A tyrosine stands out from a helix of the target, with threonines and an asparagine beside it and arginines and a lysine around the edges of the site. The target is the ferric uptake regulation protein of Bacteroides sp. CAG:927, and the binder is a 72-residue minibinder. All structures and outcomes here are model predictions, and none has been checked by experiment.

Target sequence: MHIINKHDRIISMLTAAGIRLSHQRMAILQYLLDHNTHPTVADIYDHLHPEFPTLSRTTVYNTLKLLVESGAVTQLDIDTESAHYDADLSPHAHFLCRCCRRVFDVPLPSHPLEVPQGFTTDSVSISYHGLCPSCAKDTLLN

Starting binder: SNAEFKRNKDAYMDAALKFVKKKKREKGEKVPDDDDATDAIVDAGMKLAEAGKFKDSMDAMMKFLEEAVAKQ

In silico complex, binder last:
């Protein structure tokens, strides 16, 4: 069994995407790997900008786009207002809360969805829209 | 007014990145996908668009970006 620490994993992922190593770009990917909150460009920028005052939203966007193109990161288009990003490539579904706009991981349905005979499926994406438990509770109390 | 820009920032940024890379390549430059100079030019344009300088005009933003590429 070979164990790769997160620092070496970040270097490998950036290199495979054709991205030059820099502290800013490493920090962008580090944020994604440390947080399963499915952040937007704005979320990542706002978190990192105090530490990296020269970081631009454009560099965040471009870095994420290159990571998506390489297959290292998934772009989630579940939120029509903003793209969210997910570095967890394991199979799962997503839930968008229409109130807080957070995206949550949820398990895939326990029973597989069927595809008619003769179709060749390349990928499946399952997305739910609604209210998260916190916002549903607030709605009921109001 | 820049209301459309604020609703569509990612689309504007993507279009600006593609445009700047295209213009630099038309000048004969070899532009890497992670080009810091491109990011800086696009960022300047995006900041002006956010401040309302272009009033939602994509053509005005693209003209700014084209001029910025020419000056480097």
């Amino acid at each position: 069994m070979h164990i790769i620490n997160k620092h070496d994993r970040i270097i490998s992922m950036l290199t495979a995407a054709g991205i030059r190593l820099s502290h800013q770009r490493m920090a962008i990917l580090q944020y994604l790997l440390d947080h399963n909150t499915h952040p937007t460009v704005a979320d990542i920028y706002d978190h990192l900008h105090p530490e990296f005052p020269t970081l631009s939203r454009t560099t965040v966007y471009n870095t994420l786009k290159l990571l998506v193109e390489s297959g290292a990161v998934t772009q989630l288009d579940i939120d029509t207002e903003s793209a969210h990003y997910d570095a967890d490539l394991s199979p799962h579904a997503h839930f968008l809360c229409r109130c807080c706009r957070r995206v949550f991981d949820v398990p895939l349905p326990s029973h597989p969805l069927e595809v008619p005979q003769g179709f060749t499926t390349d990928s499946v994406s399952i997305s739910y829209h609604g209210l998260c438990p916190s916002c549903a509770k607030d709605t009921l109390l109001n | 007014s820049n209301a459309e820009f604020k609703r569509n920032k990612d689309a504007y940024m993507d279009a600006a990145l593609k445009f700047v890379k295209k213009k630099k390549r038309e000048k004969g430059e070899k532009v890497p996908d992670d080009d810091d100079a491109t990011d800086a030019i696009v960022d300047a344009g995006m900041k002006l668009a956010e401040a309302g300088k272009f009033k939602d005009s994509m053509d005005a933003m693209m003209k700014f970006l084209e001029e910025a590429v020419a000056k480097q």

At the start, the binder's first helix lays D10, M13, D14 and L17 against that tyrosine, the target's Y61. A binder loop brings D33 to the target's N62 and L66, and D34 to its R20 and R25. The second helix adds D36, which pairs with those arginines, and D39, V42 and D43, which line the target's stretch from S56 to N62. Each round makes a swap in the current lead and is judged against it.

The first round tries D34G in the binder loop, and predicted binding is greatly diminished. The aspartate rests against the target's R20, forms a salt bridge with it and hydrogen-bonds to its backbone, while the binder's own backbone bonds to R20 and R25. With glycine, the model finds no reliable placement for the binder. Losing the carboxylate and loosening the loop could both contribute.

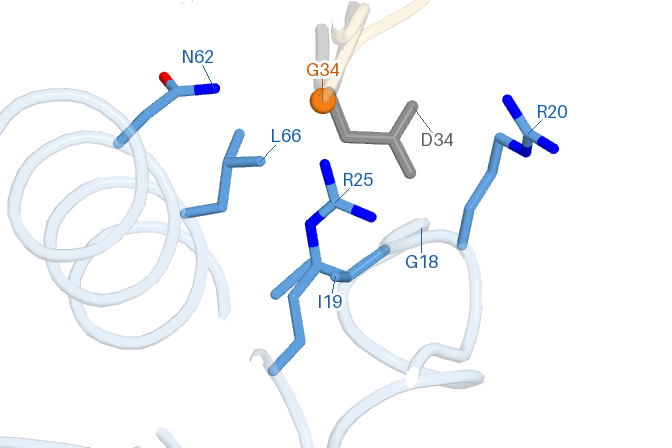
D34G, with the old side chain in gray, the new residue in orange and the target's G18, I19, R20, R25, N62 and L66 in blue. In every panel, a dashed line is a polar contact in that particular model; the text follows the consensus of the predictions, so the two can differ.

For D14T, in the binder's first helix, the computed change in binding is a decrease. D14 lies against the target's Y61, hydrogen-bonds to it and forms a salt bridge with K65. Threonine keeps only the hydrogen bond. Elsewhere, binder D43 gains a backbone hydrogen bond to the target's T58, and binder D36 loses its salt bridge to R20. The missing charge pairs are a plausible cause.

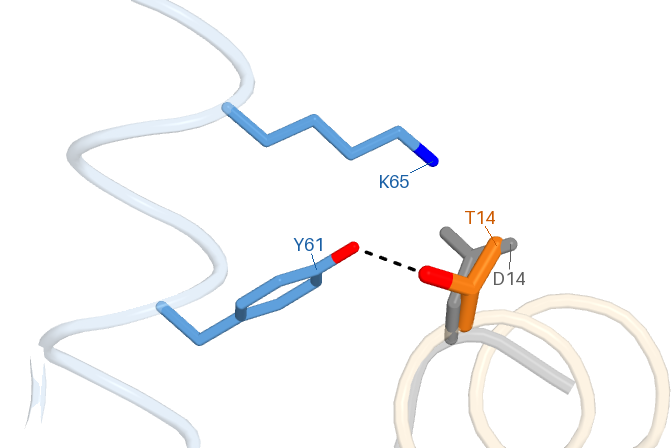
D14T beside the target's Y61 and K65.

Next is the D34E variant, and the predicted verdict is a badly impaired binder. Glutamate keeps the negative charge and adds a methylene, yet no dependable pose emerges. Charge alone thus seems insufficient: the shorter aspartate probably holds its carboxylate at the distance that the target's R20 backbone requires.

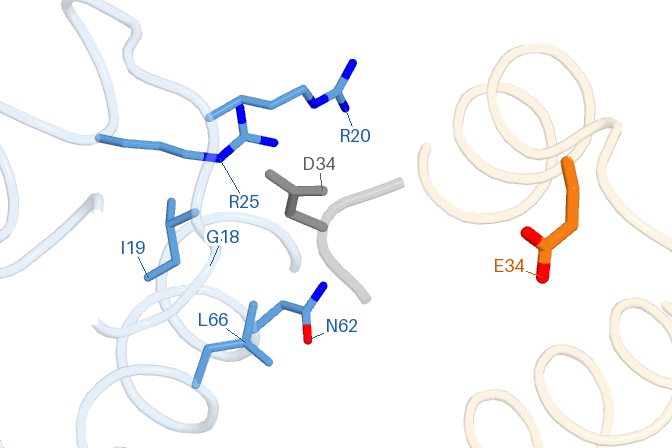
D34E laid onto the earlier design's pose, with the target's G18, I19, R20, R25, N62 and L66.

With D39E, in the second helix, the binder is expected to hold the target more avidly. The aspartate touches the target's T58 and hydrogen-bonds to T59 and N62. Glutamate keeps all of this, settles against T59 as well and reaches the target's R25 to form a salt bridge. Here the extra methylene appears to bring a positive partner within range at no cost to the existing bonds. D39E is carried forward into the current lead.

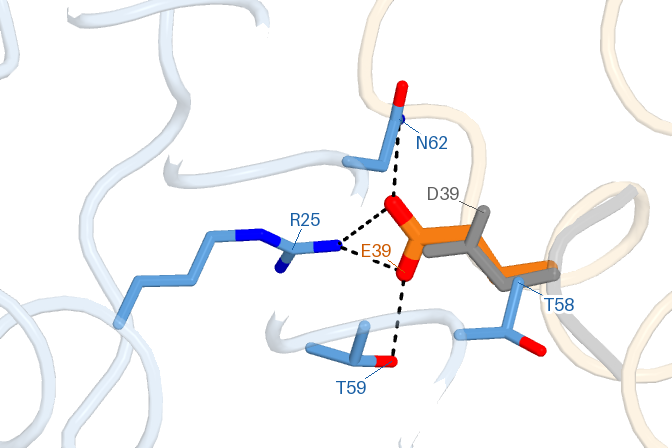
D39E among the target's R25, T58, T59 and N62.

The modelled affinity of K30E shows no real departure from the current lead. Neither lysine nor glutamate at this binder loop position keeps up a contact with the target. The site is rich in positive residues, but added negative charge seems to count for little without a nearby partner. K30 stays.

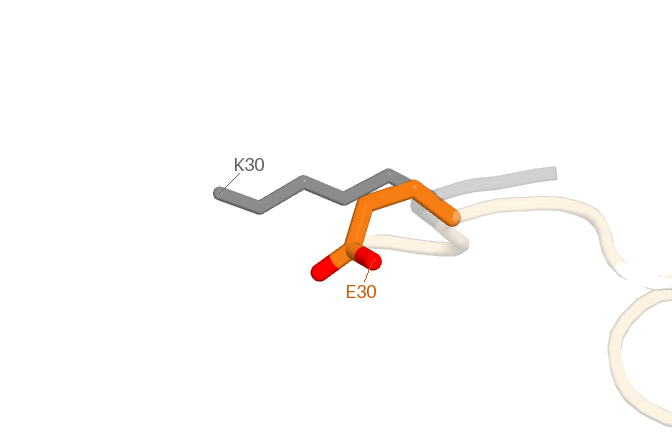
K30E, with no target residue close enough to be drawn.

The K9P swap sharply diminishes predicted binding. Binder K9 has no lasting contact with the target, yet the proline variant cannot be placed with confidence. Proline lacks the amide hydrogen that a helix needs, so it probably distorts the first helix just ahead of the residues that meet the target's Y61.

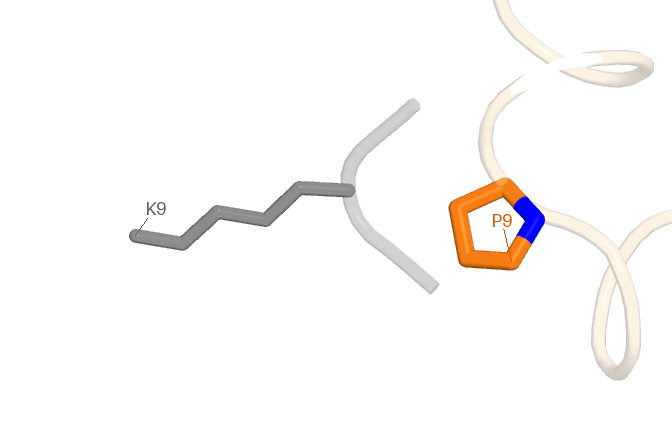
K9P laid onto the earlier design's pose, with no target residue near enough to show.

For D14F, the calculation gives a large decrease in binding. Phenylalanine lies against the target's Y61 and K65, but can form neither the aspartate's hydrogen bond to the tyrosine nor its salt bridge to the lysine. A close approach of like charges, between binder K18 and the target's K65, also disappears without rescuing the design. Nonpolar contact appears to be a poor substitute for the polar bonds at this spot.

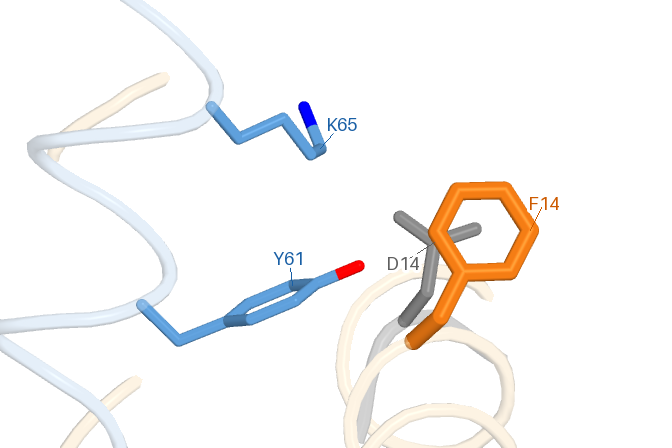
D14F next to the target's Y61 and K65.

The E39G variant is predicted to be a severely impaired binder. The swap removes the side chain that pairs with the target's R25, hydrogen-bonds to T59 and N62, and lies over T58 and T59. No trustworthy pose remains. This suggests that E39 is an anchor, although glycine may also weaken the second helix.

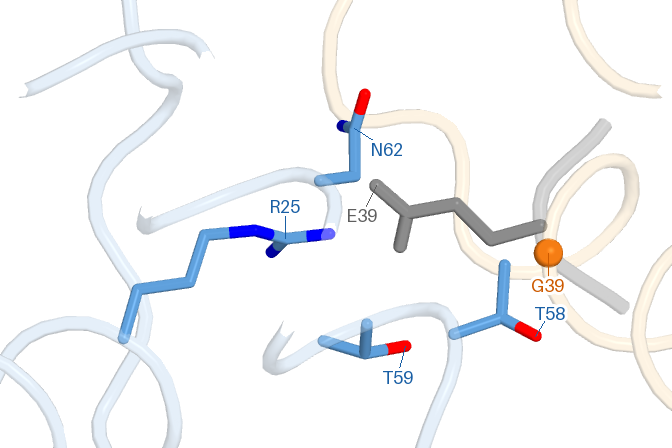
E39G with the target's R25, T58, T59 and N62.

With D33E, the model expects the binder to engage the target much as before. Both acids touch the target's L66, and both leave the binder's backbone hydrogen bond to N62 in place. That bond does not use the side chain, which may be why extra length is tolerated here, right next to the sensitive position 34. The current lead keeps D33.

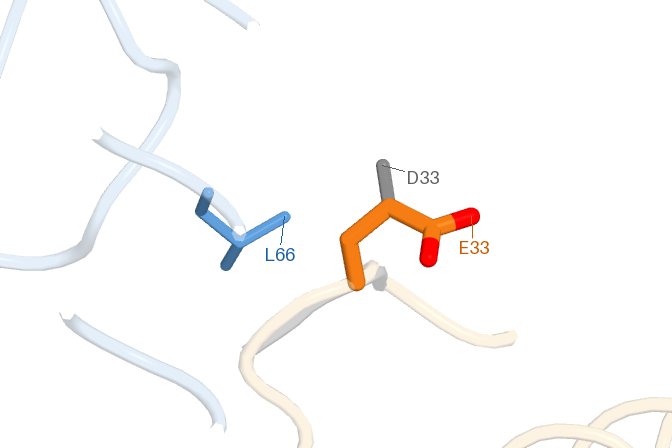
D33E beside the target's L66.

D14Y brings a steep decline in predicted affinity from the current lead. Like phenylalanine, tyrosine leans on the target's Y61 and K65 while giving up the hydrogen bond and the salt bridge, and its hydroxyl restores neither. Binder K18 is again no longer close to K65, but binder K21 now is, so one likely repulsion replaces another. Both aromatic results suggest that a large ring suits this position poorly.

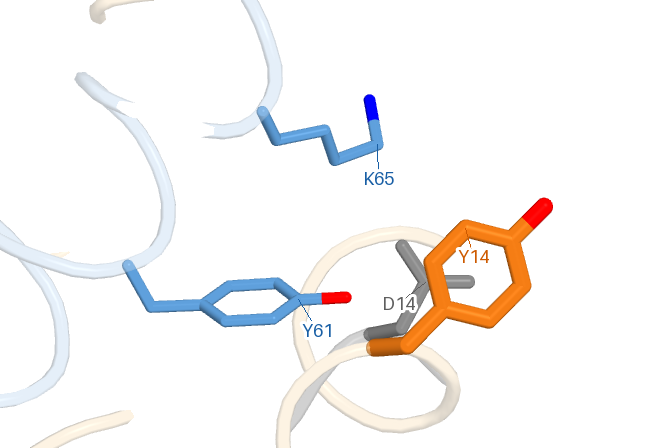
D14Y next to the target's Y61 and K65.

Under the D33M swap, computed binding is diminished. Methionine keeps the backbone hydrogen bond to the target's N62 and the contact with L66, so the contacts do not explain the drop. Offering that leucine a hydrophobic neighbor brings no predicted benefit in this case.

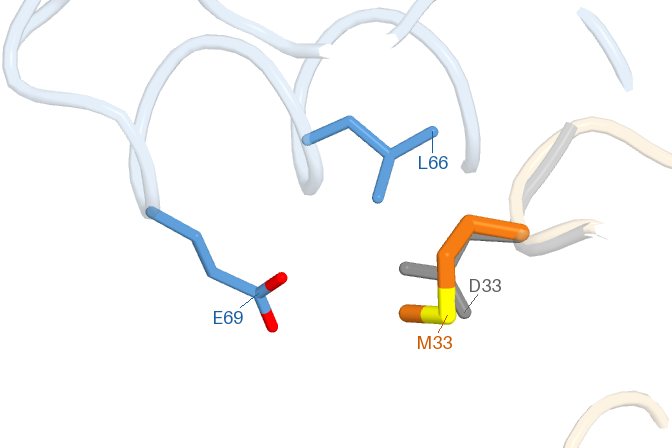
D33M with the target's L66 and E69.

For D33P, the predicted change in binding is essentially none. The contact with the target's L66 persists, as does the backbone hydrogen bond to N62, presumably through the binder's carbonyl, since proline has no amide hydrogen to donate. The loop seems to accept a ring that the first helix does not accept at position 9. Proline is also uncharged, so loss of charge alone cannot account for the methionine result. D33 is retained.

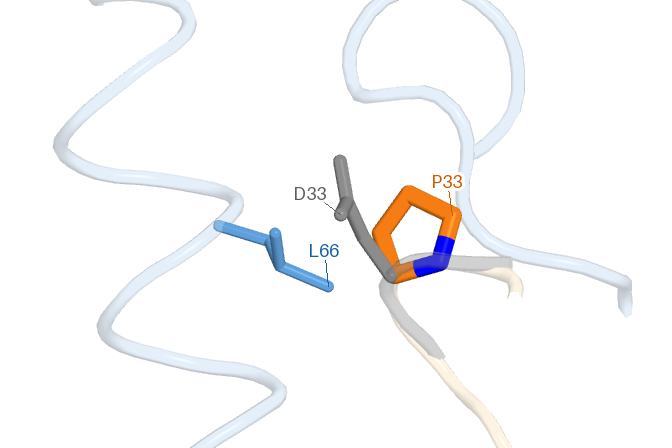
D33P beside the target's L66.

For the M13T variant, in the first helix, the model's verdict is an improved binder. Methionine touches the target's R57, T58 and Y61, whereas the shorter threonine meets only T58 and Y61. A compact side chain may let the helix sit more comfortably, or cost less to immobilize than a flexible methionine, but the contacts alone do not explain the gain. M13T joins D39E in the current lead.

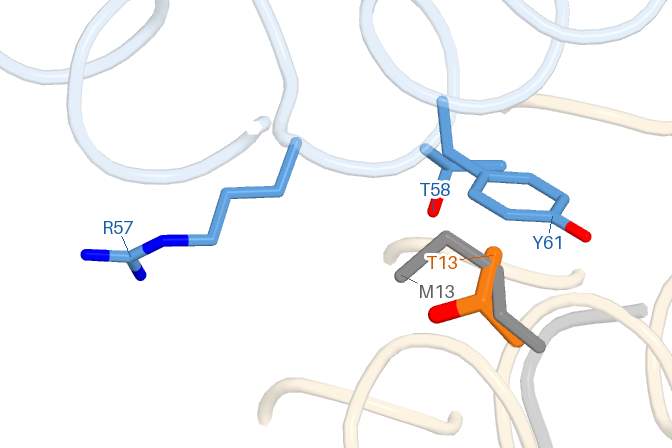
M13T against the target's R57, T58 and Y61.

With D14S, the binder is predicted to grip the target less avidly. Serine preserves both the hydrogen bond to the target's Y61 and the contact with it, losing just the salt bridge to K65. This is the clearest sign that the charge pair matters. It also fits the wider pattern: every replacement at 14 loses that bridge and does worse, and the aromatic ones, which lose the hydrogen bond too, fall furthest.

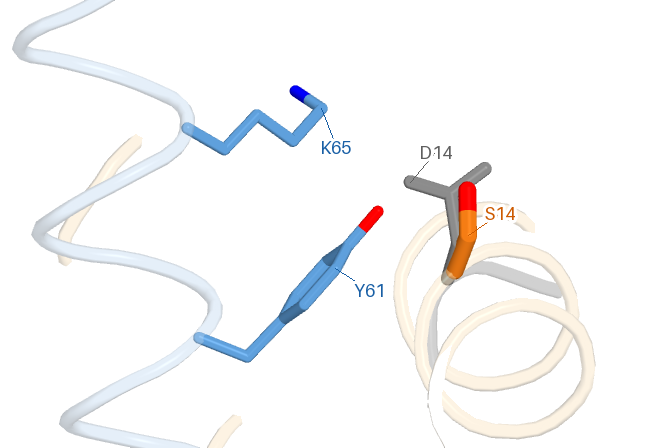
D14S beside the target's Y61 and K65.

The computed affinity of D34P falls far below that of the current lead. In that lead, D34 rests against the target's R20 and hydrogen-bonds to its backbone, while the binder's backbone bonds to R25. With proline the binder adopts a different pose, in which residue 34 only grazes the target's T58. Together with the glycine and glutamate results, this suggests that aspartate's particular geometry helps set where the binder sits.

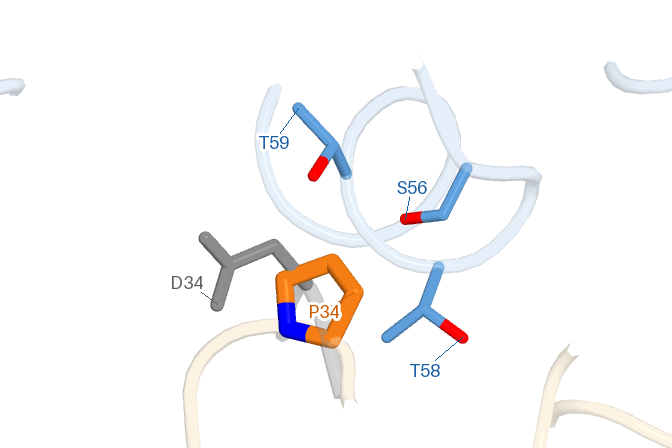
D34P with the old binder laid onto the new pose, near the target's S56, T58 and T59.

The binder swap R25K leaves predicted binding about where it was. This residue belongs to the binder's first helix and merely shares a number with the target's R25. Neither arginine nor lysine makes a persistent contact with the target, and the charge is unchanged, so a neutral result is unsurprising. The arginine stays.

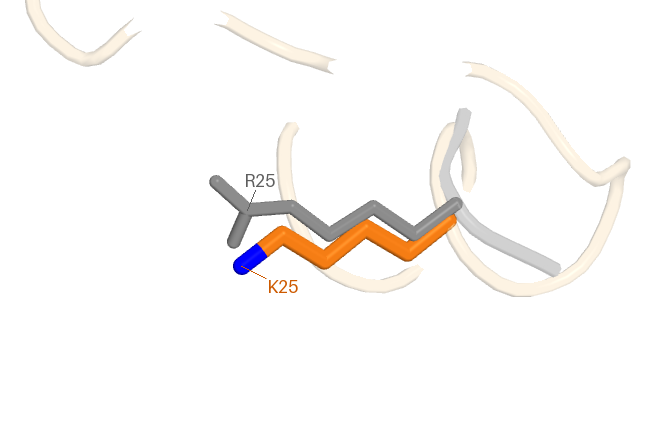
The binder's R25K, with no target residue close enough to be drawn.

The best design overall carries D39E and M13T. It is predicted to bind far better than the starting design, and its interface is modelled with confidence.

Final binder: SNAEFKRNKDAYTDAALKFVKKKKREKGEKVPDDDDATEAIVDAGMKLAEAGKFKDSMDAMMKFLEEAVAKQ

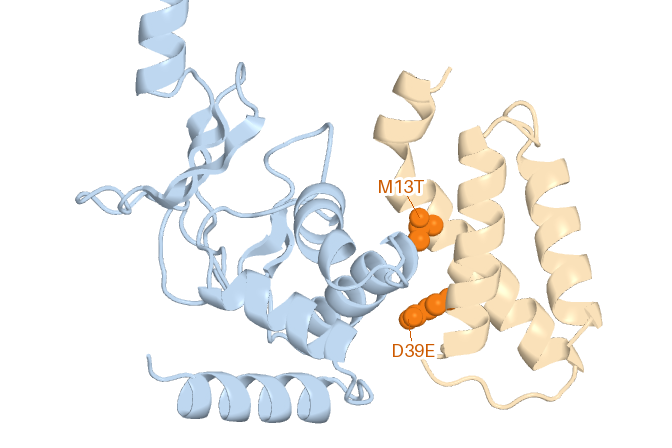
The whole final complex, with the target in pale blue, the binder in pale orange and the side chains that differ from the start as orange spheres.

For this target, the predictions favor acidic side chains of well-matched length at binder positions 14, 34 and 39. Position 14 does best with aspartate, which bonds to the target's Y61 and pairs with K65. Position 34 needs the short aspartate against the target's R20 and its backbone. Position 39 prefers the longer glutamate, which reaches the target's R25 while holding T59 and N62. At position 13, a compact threonine is favored over methionine against the target's T58 and Y61.

Around these, binder D36 pairs with the target's R20 and R25, and binder D10, L17, V42 and D43 cover the surface formed by the target's V41, S56, T58, Y61 and N62. No round varies these supporting residues, so their preferences remain open. Binder position 33 bonds through its backbone and accepts aspartate, glutamate or proline, while the swaps at 25 and 30, away from the interface, make little difference. The predictions argue against uncharged and especially aromatic residues at 14, glycine, glutamate or proline at 34, glycine at 39, methionine at 33, and proline at 9 in the first helix.